Substitutions in a nanobody against the LytTR domain of LytT

The target is the HTH LytTR-type domain of the sensory transduction protein LytT from Oceanobacillus iheyensis.

Target sequence: LVVNLDEKMMVIDPNQIGFAAREGRTVKIHFISNEVIETKMNLKELEEKLSGFPFYRPHRSYLVNMDCIKEITPWFNGAYNLVIKDLAESTIPVSRTAAKGLFDALQG

Starting nanobody, numbered sequentially along the chain: QLQLVESGGGLVQAGGSLRLSCTASGSILFMGWFRQGPGKEREFVAVIDWDDGDTYYVDSVKGRFTISRDNAKNTLYLQMNSLKSEDTAVYYCAAAGPYRNRFDYWGKGTRVTVSS

Predicted structure:
């Protein structure tokens, strides 16, 4: 995966990505090392470029590497949290509408 | 760093209405209201997903309380209608930051007293 930064292009191993998060108008890619880079791609574009790797949209503001999920815990009324296998143990949401698809993907 | 400033508590007669406000000083993933009545454990009242506006309520307040947000002011509201004596509590504003979806940030609380 190649990502354009302002002054350089960066070659990324998708297996090193824990998750990506939309923050305002930009997307931040979070590595399992907790290093963070910013991209001008939106989450849909990033998801498409990561086809062939087990990424999932648990929430409209997040894209997660399913191989990096450590725990899934209940949240409110059919929603959940994901704990990521990264140094910070980042915790990101699974919306009610995305939960079924996530569990299906993890079982299949 | 996320700071929360609450306002709007007070004394009101049963059947009355009150509106709570909470202004946040940072990036928000979820915000909500919790309350603690006399001699009781703190309970969730209402929570909103800041991005998509999806809302969650405890059953005892459904139809009476409305949670809402103003993204431009980074402000959370709780409209409380048809108040009952059971709603008497200290109400806390709480927030979850963007990479840790847990309510780690809490206001100091605002007291709501409903007289019968």
């Amino acid at each position: 995966l190649v990502v354009n930064l302002d002054e350089k292009m960066m070659v990324i191993d998708p297996n090193q990505i824990g998750f990506a998060a939309r923050e305002g108008r930009t997307v931040k890619i979070h590595f399992i090392s907790n290093e963070v880079i910013e991209t001008k791609m939106n989450l849909k574009e990033l998801e498409e470029k990561l086809s062939g790797f087990p990424f999932y949209r648990p929430h409209r503001s997040y894209l997660v590497n399913m191989d990096c999920i450590k725990e899934i815990t209940p949240w409110f009324n059919g929603a959940y949290n994901l704990v990521i296998k990264d140094l910070a143990e980042s915790t990101i949401p699974v919306s009610r509408t995305a939960a079924k698809g996530l569990f299906d993907a993890l079982q299949g | 760093q996320l700071q929360l400033v609450e306002s709007g508590g007070g004394l009101v007669q049963a059947g009355g209405s009150l509106r709570l406000s909470c202004t946040a000083s940072g990036s928000i993933l979820f915000m909500g209201w919790f309350r603690q009545g006399p001699g009781k454990e703190r309970e969730f009242v209402a929570v909103i997903d800041w991005d998509d506006g999806d809302t969650y309520y405890v059953d005892s307040v459904k139809g009476r309380f409305t949670i809402s947000r103003d993204n431009a002011k980074n402000t959370l509201y709780l409209q409380m209608n048809s108040l009952k004596s059971e709603d008497t509590a200290v109400y806390y504003c709480a927030a979850a930051g963007p990479y840790r979806n847990r309510f780690d940030y809490w206001g100091k609380g605002t007291r709501v007293t409903v007289s019968s």

Every structure and binding effect described here is computed rather than measured.

1. Together, Leu29Arg, Phe30His and Gly97Glu are predicted to make the binder superior to the starting design. In the binder's first loop, Arg29 keeps leucine's packing against target Tyr62 and Pro93 and adds a hydrogen bond to Tyr62. His30 likewise stays against target Trp75 and gains a hydrogen bond to it, while Glu97 makes no lasting contact. Adding polar bonds without losing packing may explain the gain, though no single substitution can be credited. This design becomes the current lead.

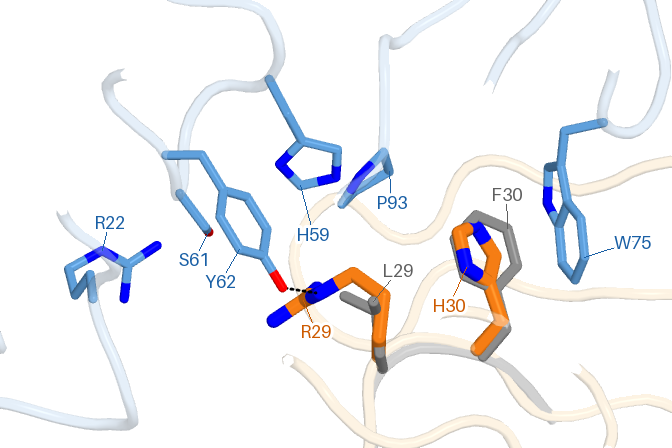
Leu29Arg and Phe30His near target Tyr62, Trp75 and Pro93, with old side chains gray, new ones orange and target residues blue. Each close-up shows one of several predicted models, with close polar atoms joined by dashes; the description keeps to bonds found in a majority of the models.

2. With Asp52Tyr, the binder is expected to bind much as before. In the second loop, Asp52 rests against target Arg60. Tyrosine keeps that contact and hydrogen-bonds to target Arg22 and Ser61, but binder His30 and Asp51 lose hydrogen bonds. The gains and losses seem to cancel, and Asp52 stays.

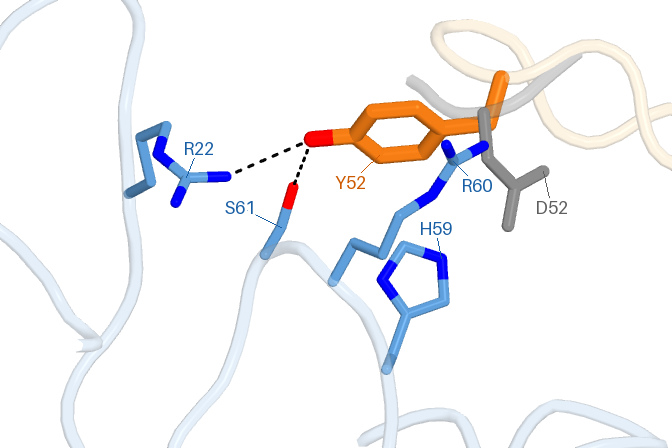
Asp52Tyr with target Arg22, His59, Arg60 and Ser61.

3. For Ala96Val with Tyr99Gly, the prediction is slightly enhanced binding. In the third loop, Val96 reaches target Trp75, where alanine had no stable contact. Gly99 gives up tyrosine's contacts with target Phe19, Glu23 and His30 but keeps the backbone hydrogen bond to target Thr91. The new packing may offset the missing ring, and both substitutions are carried forward.

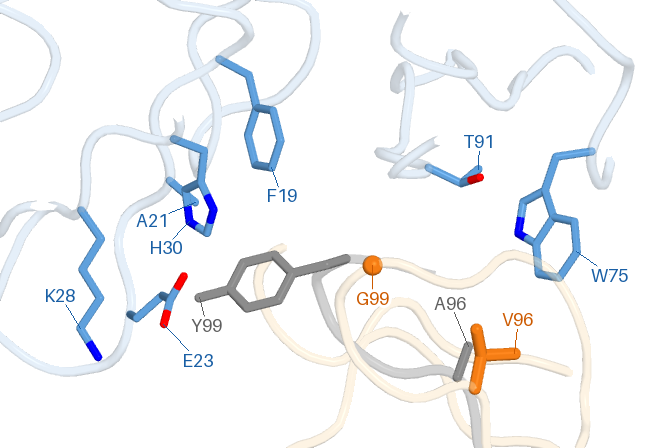
Ala96Val and Tyr99Gly with target Phe19, Glu23, His30, Trp75 and Thr91.

4. Tyr56Asn makes predicted binding far weaker. Binder Tyr56 lies against target Phe76 and Asn77, and the variant cannot be placed reliably on the target. A small amide probably cannot replace the broad ring surface that meets Phe76. Tyr56 is retained.

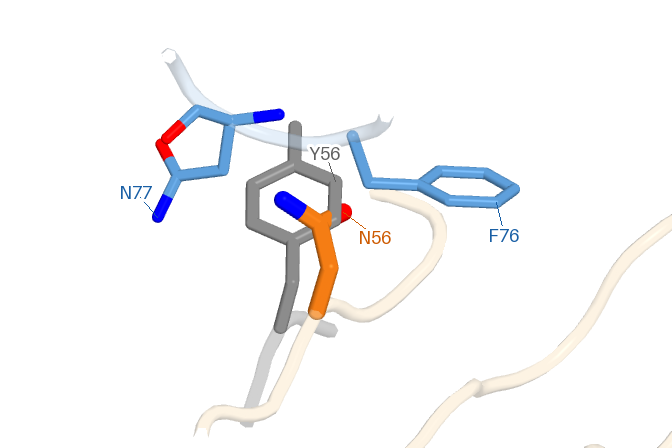
Tyr56Asn with target Phe76 and Asn77.

5. In modelled binding, Arg29Trp, Val96Phe and Gly99Thr leave the binder far inferior to the current lead. In that lead, Arg29 hydrogen-bonds to target Asn81, Val96 meets target Trp75, and Gly99 pairs with the backbone of target Thr91. The bulkier replacements may crowd this region, but no dependable complex emerges to show it. All are discarded.

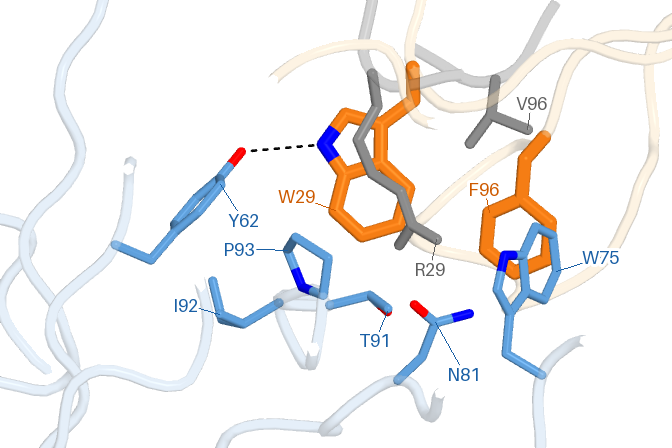
Arg29Trp and Val96Phe with target Tyr62, Trp75, Asn81 and Pro93.

6. With His30Glu, Asp54Gly and Phe103Val, the binder is predicted to bind far less avidly. The step removes the side chains that hydrogen-bond to target Trp75, form a salt bridge with target Arg96, and cover target Trp75 and Phe76, respectively. Any of these losses could matter, and the resulting binding mode is uncertain. The current lead stands.

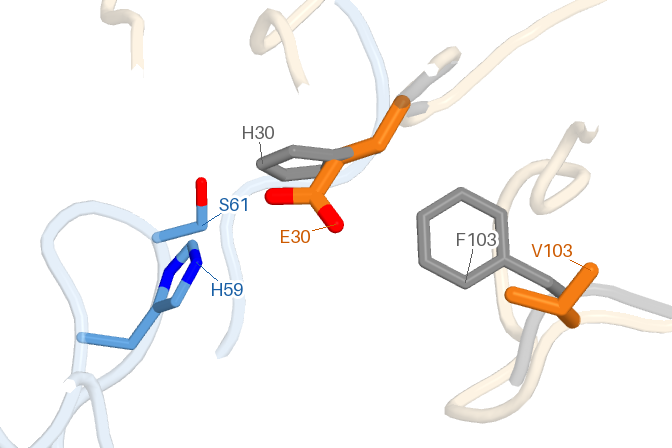
His30Glu and Phe103Val with target His59 and Ser61, the old binder overlaid on the new pose.

7. For the reversion Gly99Tyr, the calculation indicates enhanced binding. Tyrosine keeps the backbone bond to target Thr91, packs against target Phe19, Ala21, His30 and Tyr62, and hydrogen-bonds to target Glu23. Filling this largely aromatic patch appears worthwhile, which suggests that step 3 succeeded despite its glycine. This design becomes the current lead.

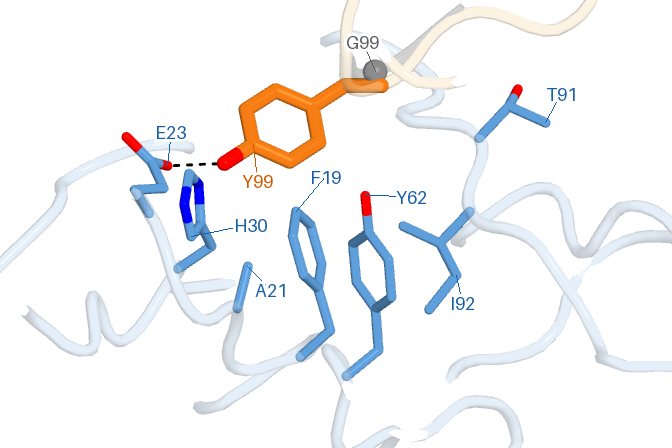
Gly99Tyr with target Phe19, Ala21, Glu23, His30 and Tyr62.

8. Asp51Leu makes computed binding much weaker. Leucine preserves the backbone hydrogen bond to target Arg60 and touches target Ser61 and Tyr62, but it cannot accept the hydrogen bond from Ser61. Binder Tyr99 also loses its bond to target Glu23. Hydrophobic contact seems a poor exchange at this polar site, and Asp51 stays.

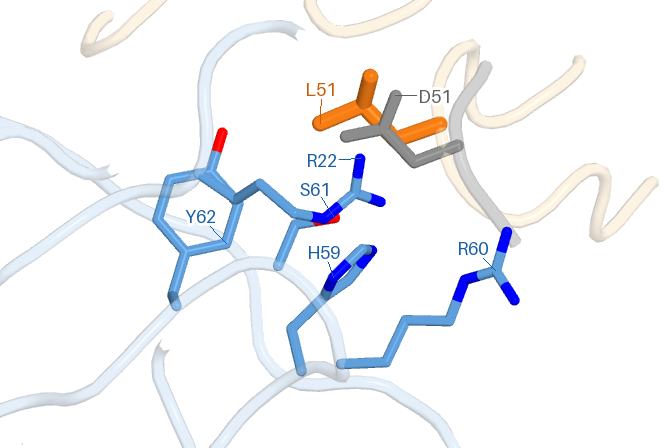
Asp51Leu with target Arg60, Ser61 and Tyr62.

9. Asp51Asn, Arg100Ile and Asn101Leu are predicted to give a binder far inferior to the current lead. Beforehand, Asp51 bonds to target Ser61, Arg100 only grazes target Thr91, and Asn101 sits against target Asn81 and Thr91. The variant has no trustworthy placement, so the effects of lost charge and added hydrophobicity cannot be separated. None is kept.

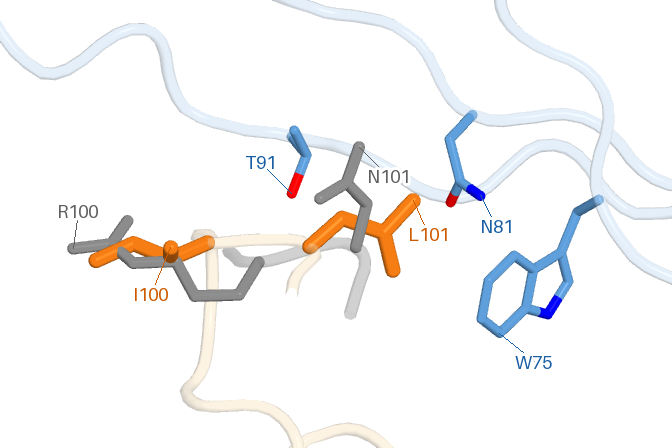
Arg100Ile and Asn101Leu with target Trp75, Asn81 and Thr91.

10. With Arg29Gln, the binder is expected to bind about as well as before. Glutamine stays against target Pro93 and trades the hydrogen bond to target Asn81 for bonding and packing with target Tyr62. Another flexible polar side chain apparently serves here, even though binder Asp51 and Asp52 lose some contacts. The current lead keeps Arg29.

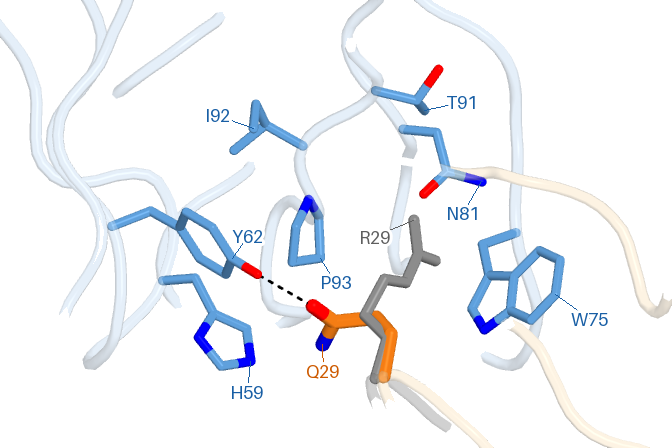
Arg29Gln with target Tyr62, Asn81 and Pro93.

11. For Tyr99Met, the prediction is slightly reduced binding. Methionine still covers target Phe19 and His30 and keeps the backbone bond to target Thr91, but it no longer reaches target Ala21 or Tyr62 and touches target Glu23 without a hydrogen bond. It seems to do most of the ring's work. Tyr99 remains.

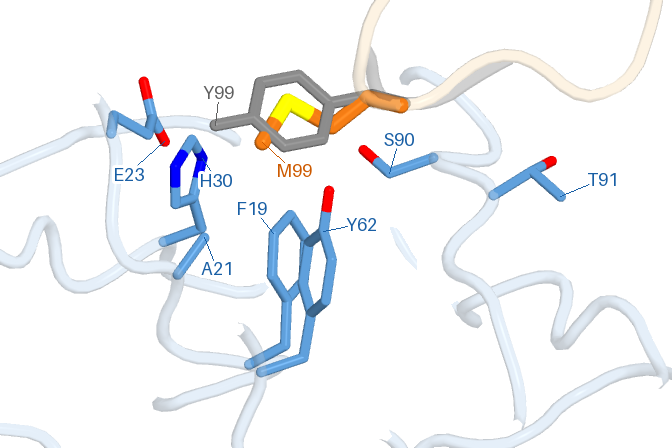
Tyr99Met with target Phe19, Glu23, His30 and Thr91.

12. Arg29Val with Asp54Tyr makes modelled binding far weaker. The short Val29 loses target Asn81 and Pro93 and merely brushes target Tyr62. Tyr54 hydrogen-bonds to target Asn77 and lies against target Arg96, but cannot form aspartate's salt bridge. Either loss could be responsible, and both substitutions are dropped.

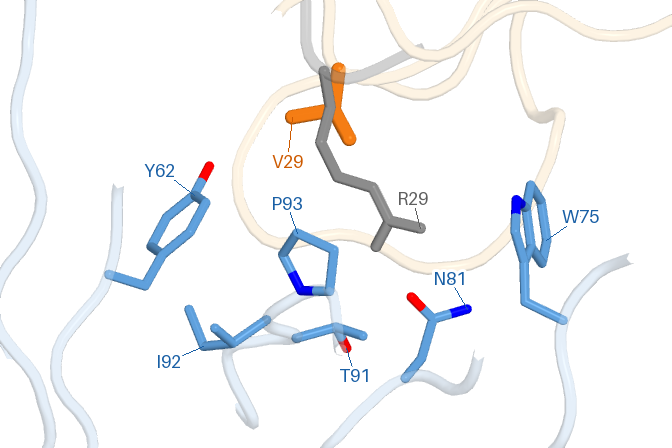
Arg29Val with target Tyr62, Asn81 and Pro93.

13. In predicted binding, Arg29Tyr leaves the binder far inferior to the current lead. Tyrosine loses the bond to target Asn81, yet packs against target Tyr62 and Pro93 and hydrogen-bonds to Tyr62 and the backbone of target Thr91. These local contacts do not explain the drop. The rigid ring may disturb its neighbors, since binder His30 and Tyr99 lose their bonds to target Trp75 and Glu23. Arg29 stays.

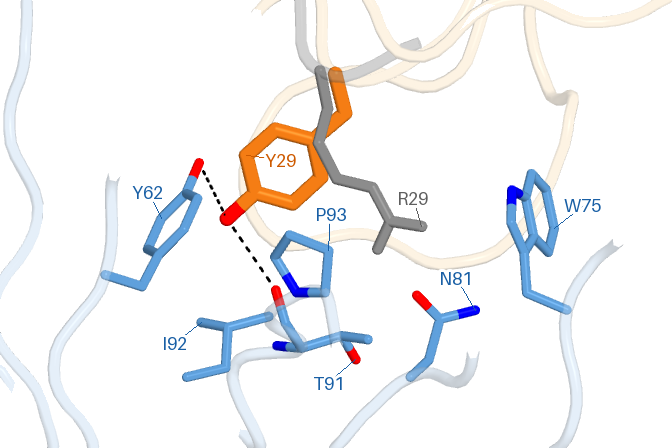
Arg29Tyr with target Tyr62, Asn81, Thr91 and Pro93.

14. With Arg29Gln and Asn101Pro, the binder is computed to bind less avidly. Gln29 again bonds to target Tyr62, while Pro101 keeps contact with target Thr91 but leaves target Asn81. Binder Val96 and Phe103 also part from target Trp75 and Phe76, respectively. Because Arg29Gln alone is neutral, proline is the likelier cause, perhaps by constraining the third loop. The pair is set aside.

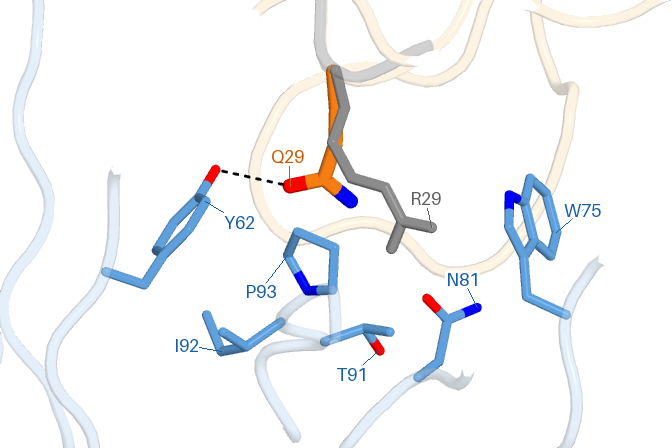
Arg29Gln with target Tyr62, Trp75, Asn81 and Pro93.

15. For Asp52His, the calculation indicates greatly reduced binding. Histidine remains against target His59 and Arg60 and reaches target Ser95, but loses the hydrogen bond to His59. Removing an acid beside Arg60 could be costly, yet tyrosine is tolerated in the earlier background of step 2, so charge alone is an incomplete explanation. Asp52 is retained.

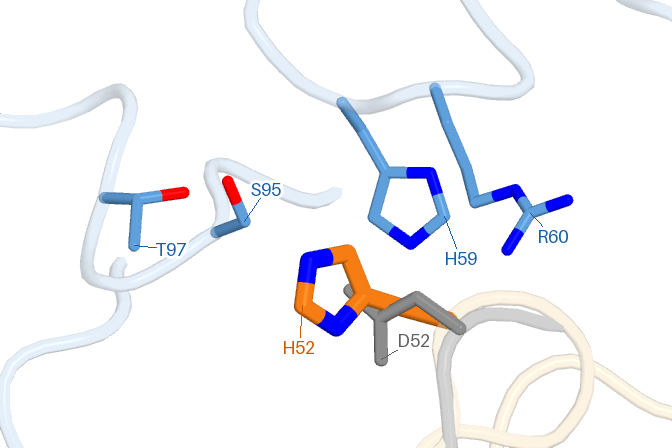
Asp52His with target His59, Arg60 and Ser95.

16. Arg29Met, Val96Thr and Asn101Ser make predicted binding weaker. Met29 keeps target Pro93 but has no bond to target Asn81, the more polar Thr96 leaves target Trp75, and Ser101 touches only target Thr91. Each position gives up a contact, so the cost cannot be assigned to one. The current lead is unchanged.

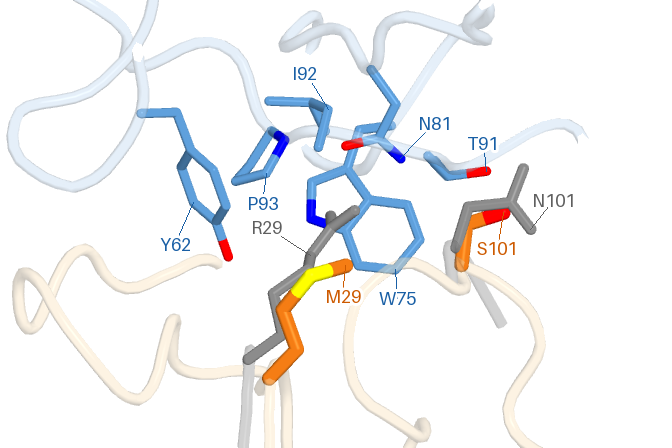
Arg29Met and Asn101Ser with target Asn81, Thr91 and Pro93.

17. Asn101Ser alone is predicted to make the binder slightly superior to the current lead. Serine sits against target Asn81 and Thr91 just as asparagine does, so the contacts do not account for the gain, though a smaller side chain may fit more easily. The loss in step 16 therefore probably involves the other substitutions. Ser101 is carried forward.

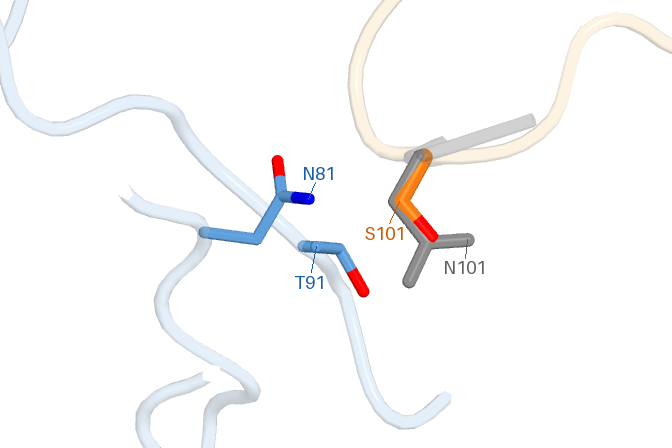
Asn101Ser with target Asn81 and Thr91.

18. With Asp54Gln, the binder is expected to bind far less avidly. Neutral glutamine still touches target Arg96 but forms no salt bridge, and target Trp75 loses its hydrogen bond with binder His30 and its contact with binder Val96. Together with step 12, this suggests that the charge pair matters more than contact alone. Asp54 stays.

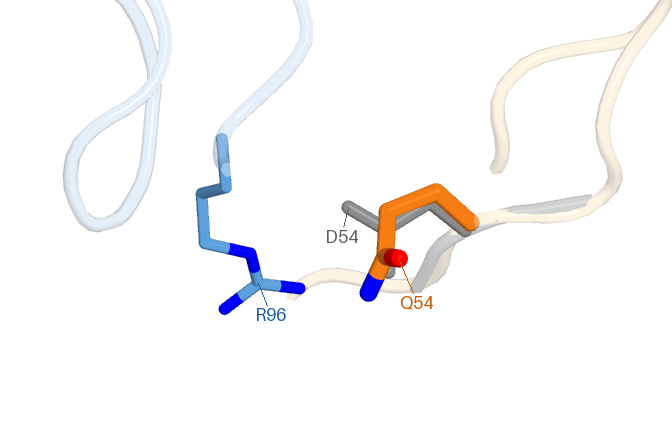
Asp54Gln with target Arg96.

The best design is that of step 17, which carries Leu29Arg, Phe30His, Ala96Val, Gly97Glu and Asn101Ser. It is predicted to bind far better than the starting nanobody, and its interface is modelled with confidence.

Final sequence: QLQLVESGGGLVQAGGSLRLSCTASGSIRHMGWFRQGPGKEREFVAVIDWDDGDTYYVDSVKGRFTISRDNAKNTLYLQMNSLKSEDTAVYYCAAVEPYRSRFDYWGKGTRVTVSS

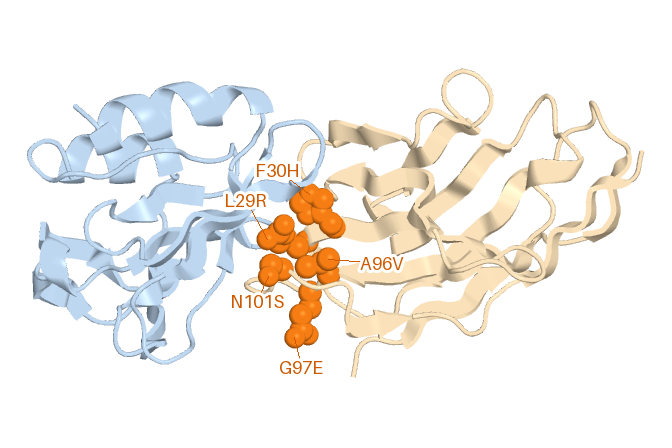
The final complex, with the target pale blue, the binder pale orange and side chains that differ from the start as orange spheres.

The predictions favor a binder that surrounds the target's Trp75 and Phe76 with aromatic and hydrophobic side chains. Binder His30, Val96 and Phe103 meet Trp75, with histidine adding a hydrogen bond, while binder Phe44, Val47, Tyr56 and Phe103 meet Phe76. In the third loop, they favor tyrosine at 99, covering target Phe19, Ala21, His30 and Tyr62 while its backbone pairs with target Thr91, and a small polar residue at 101. Position 29 does best with a flexible hydrogen-bonding side chain such as arginine or glutamine.

Along the target's polar and basic surface, the predictions favor binder aspartates: Asp51 for target Ser61, Asp52 for target His59 and Arg60, and Asp54 for target Arg96. They argue against neutralizing binder position 54, and against tyrosine at 29, leucine at 51, histidine at 52, asparagine at 56 and probably proline at 101.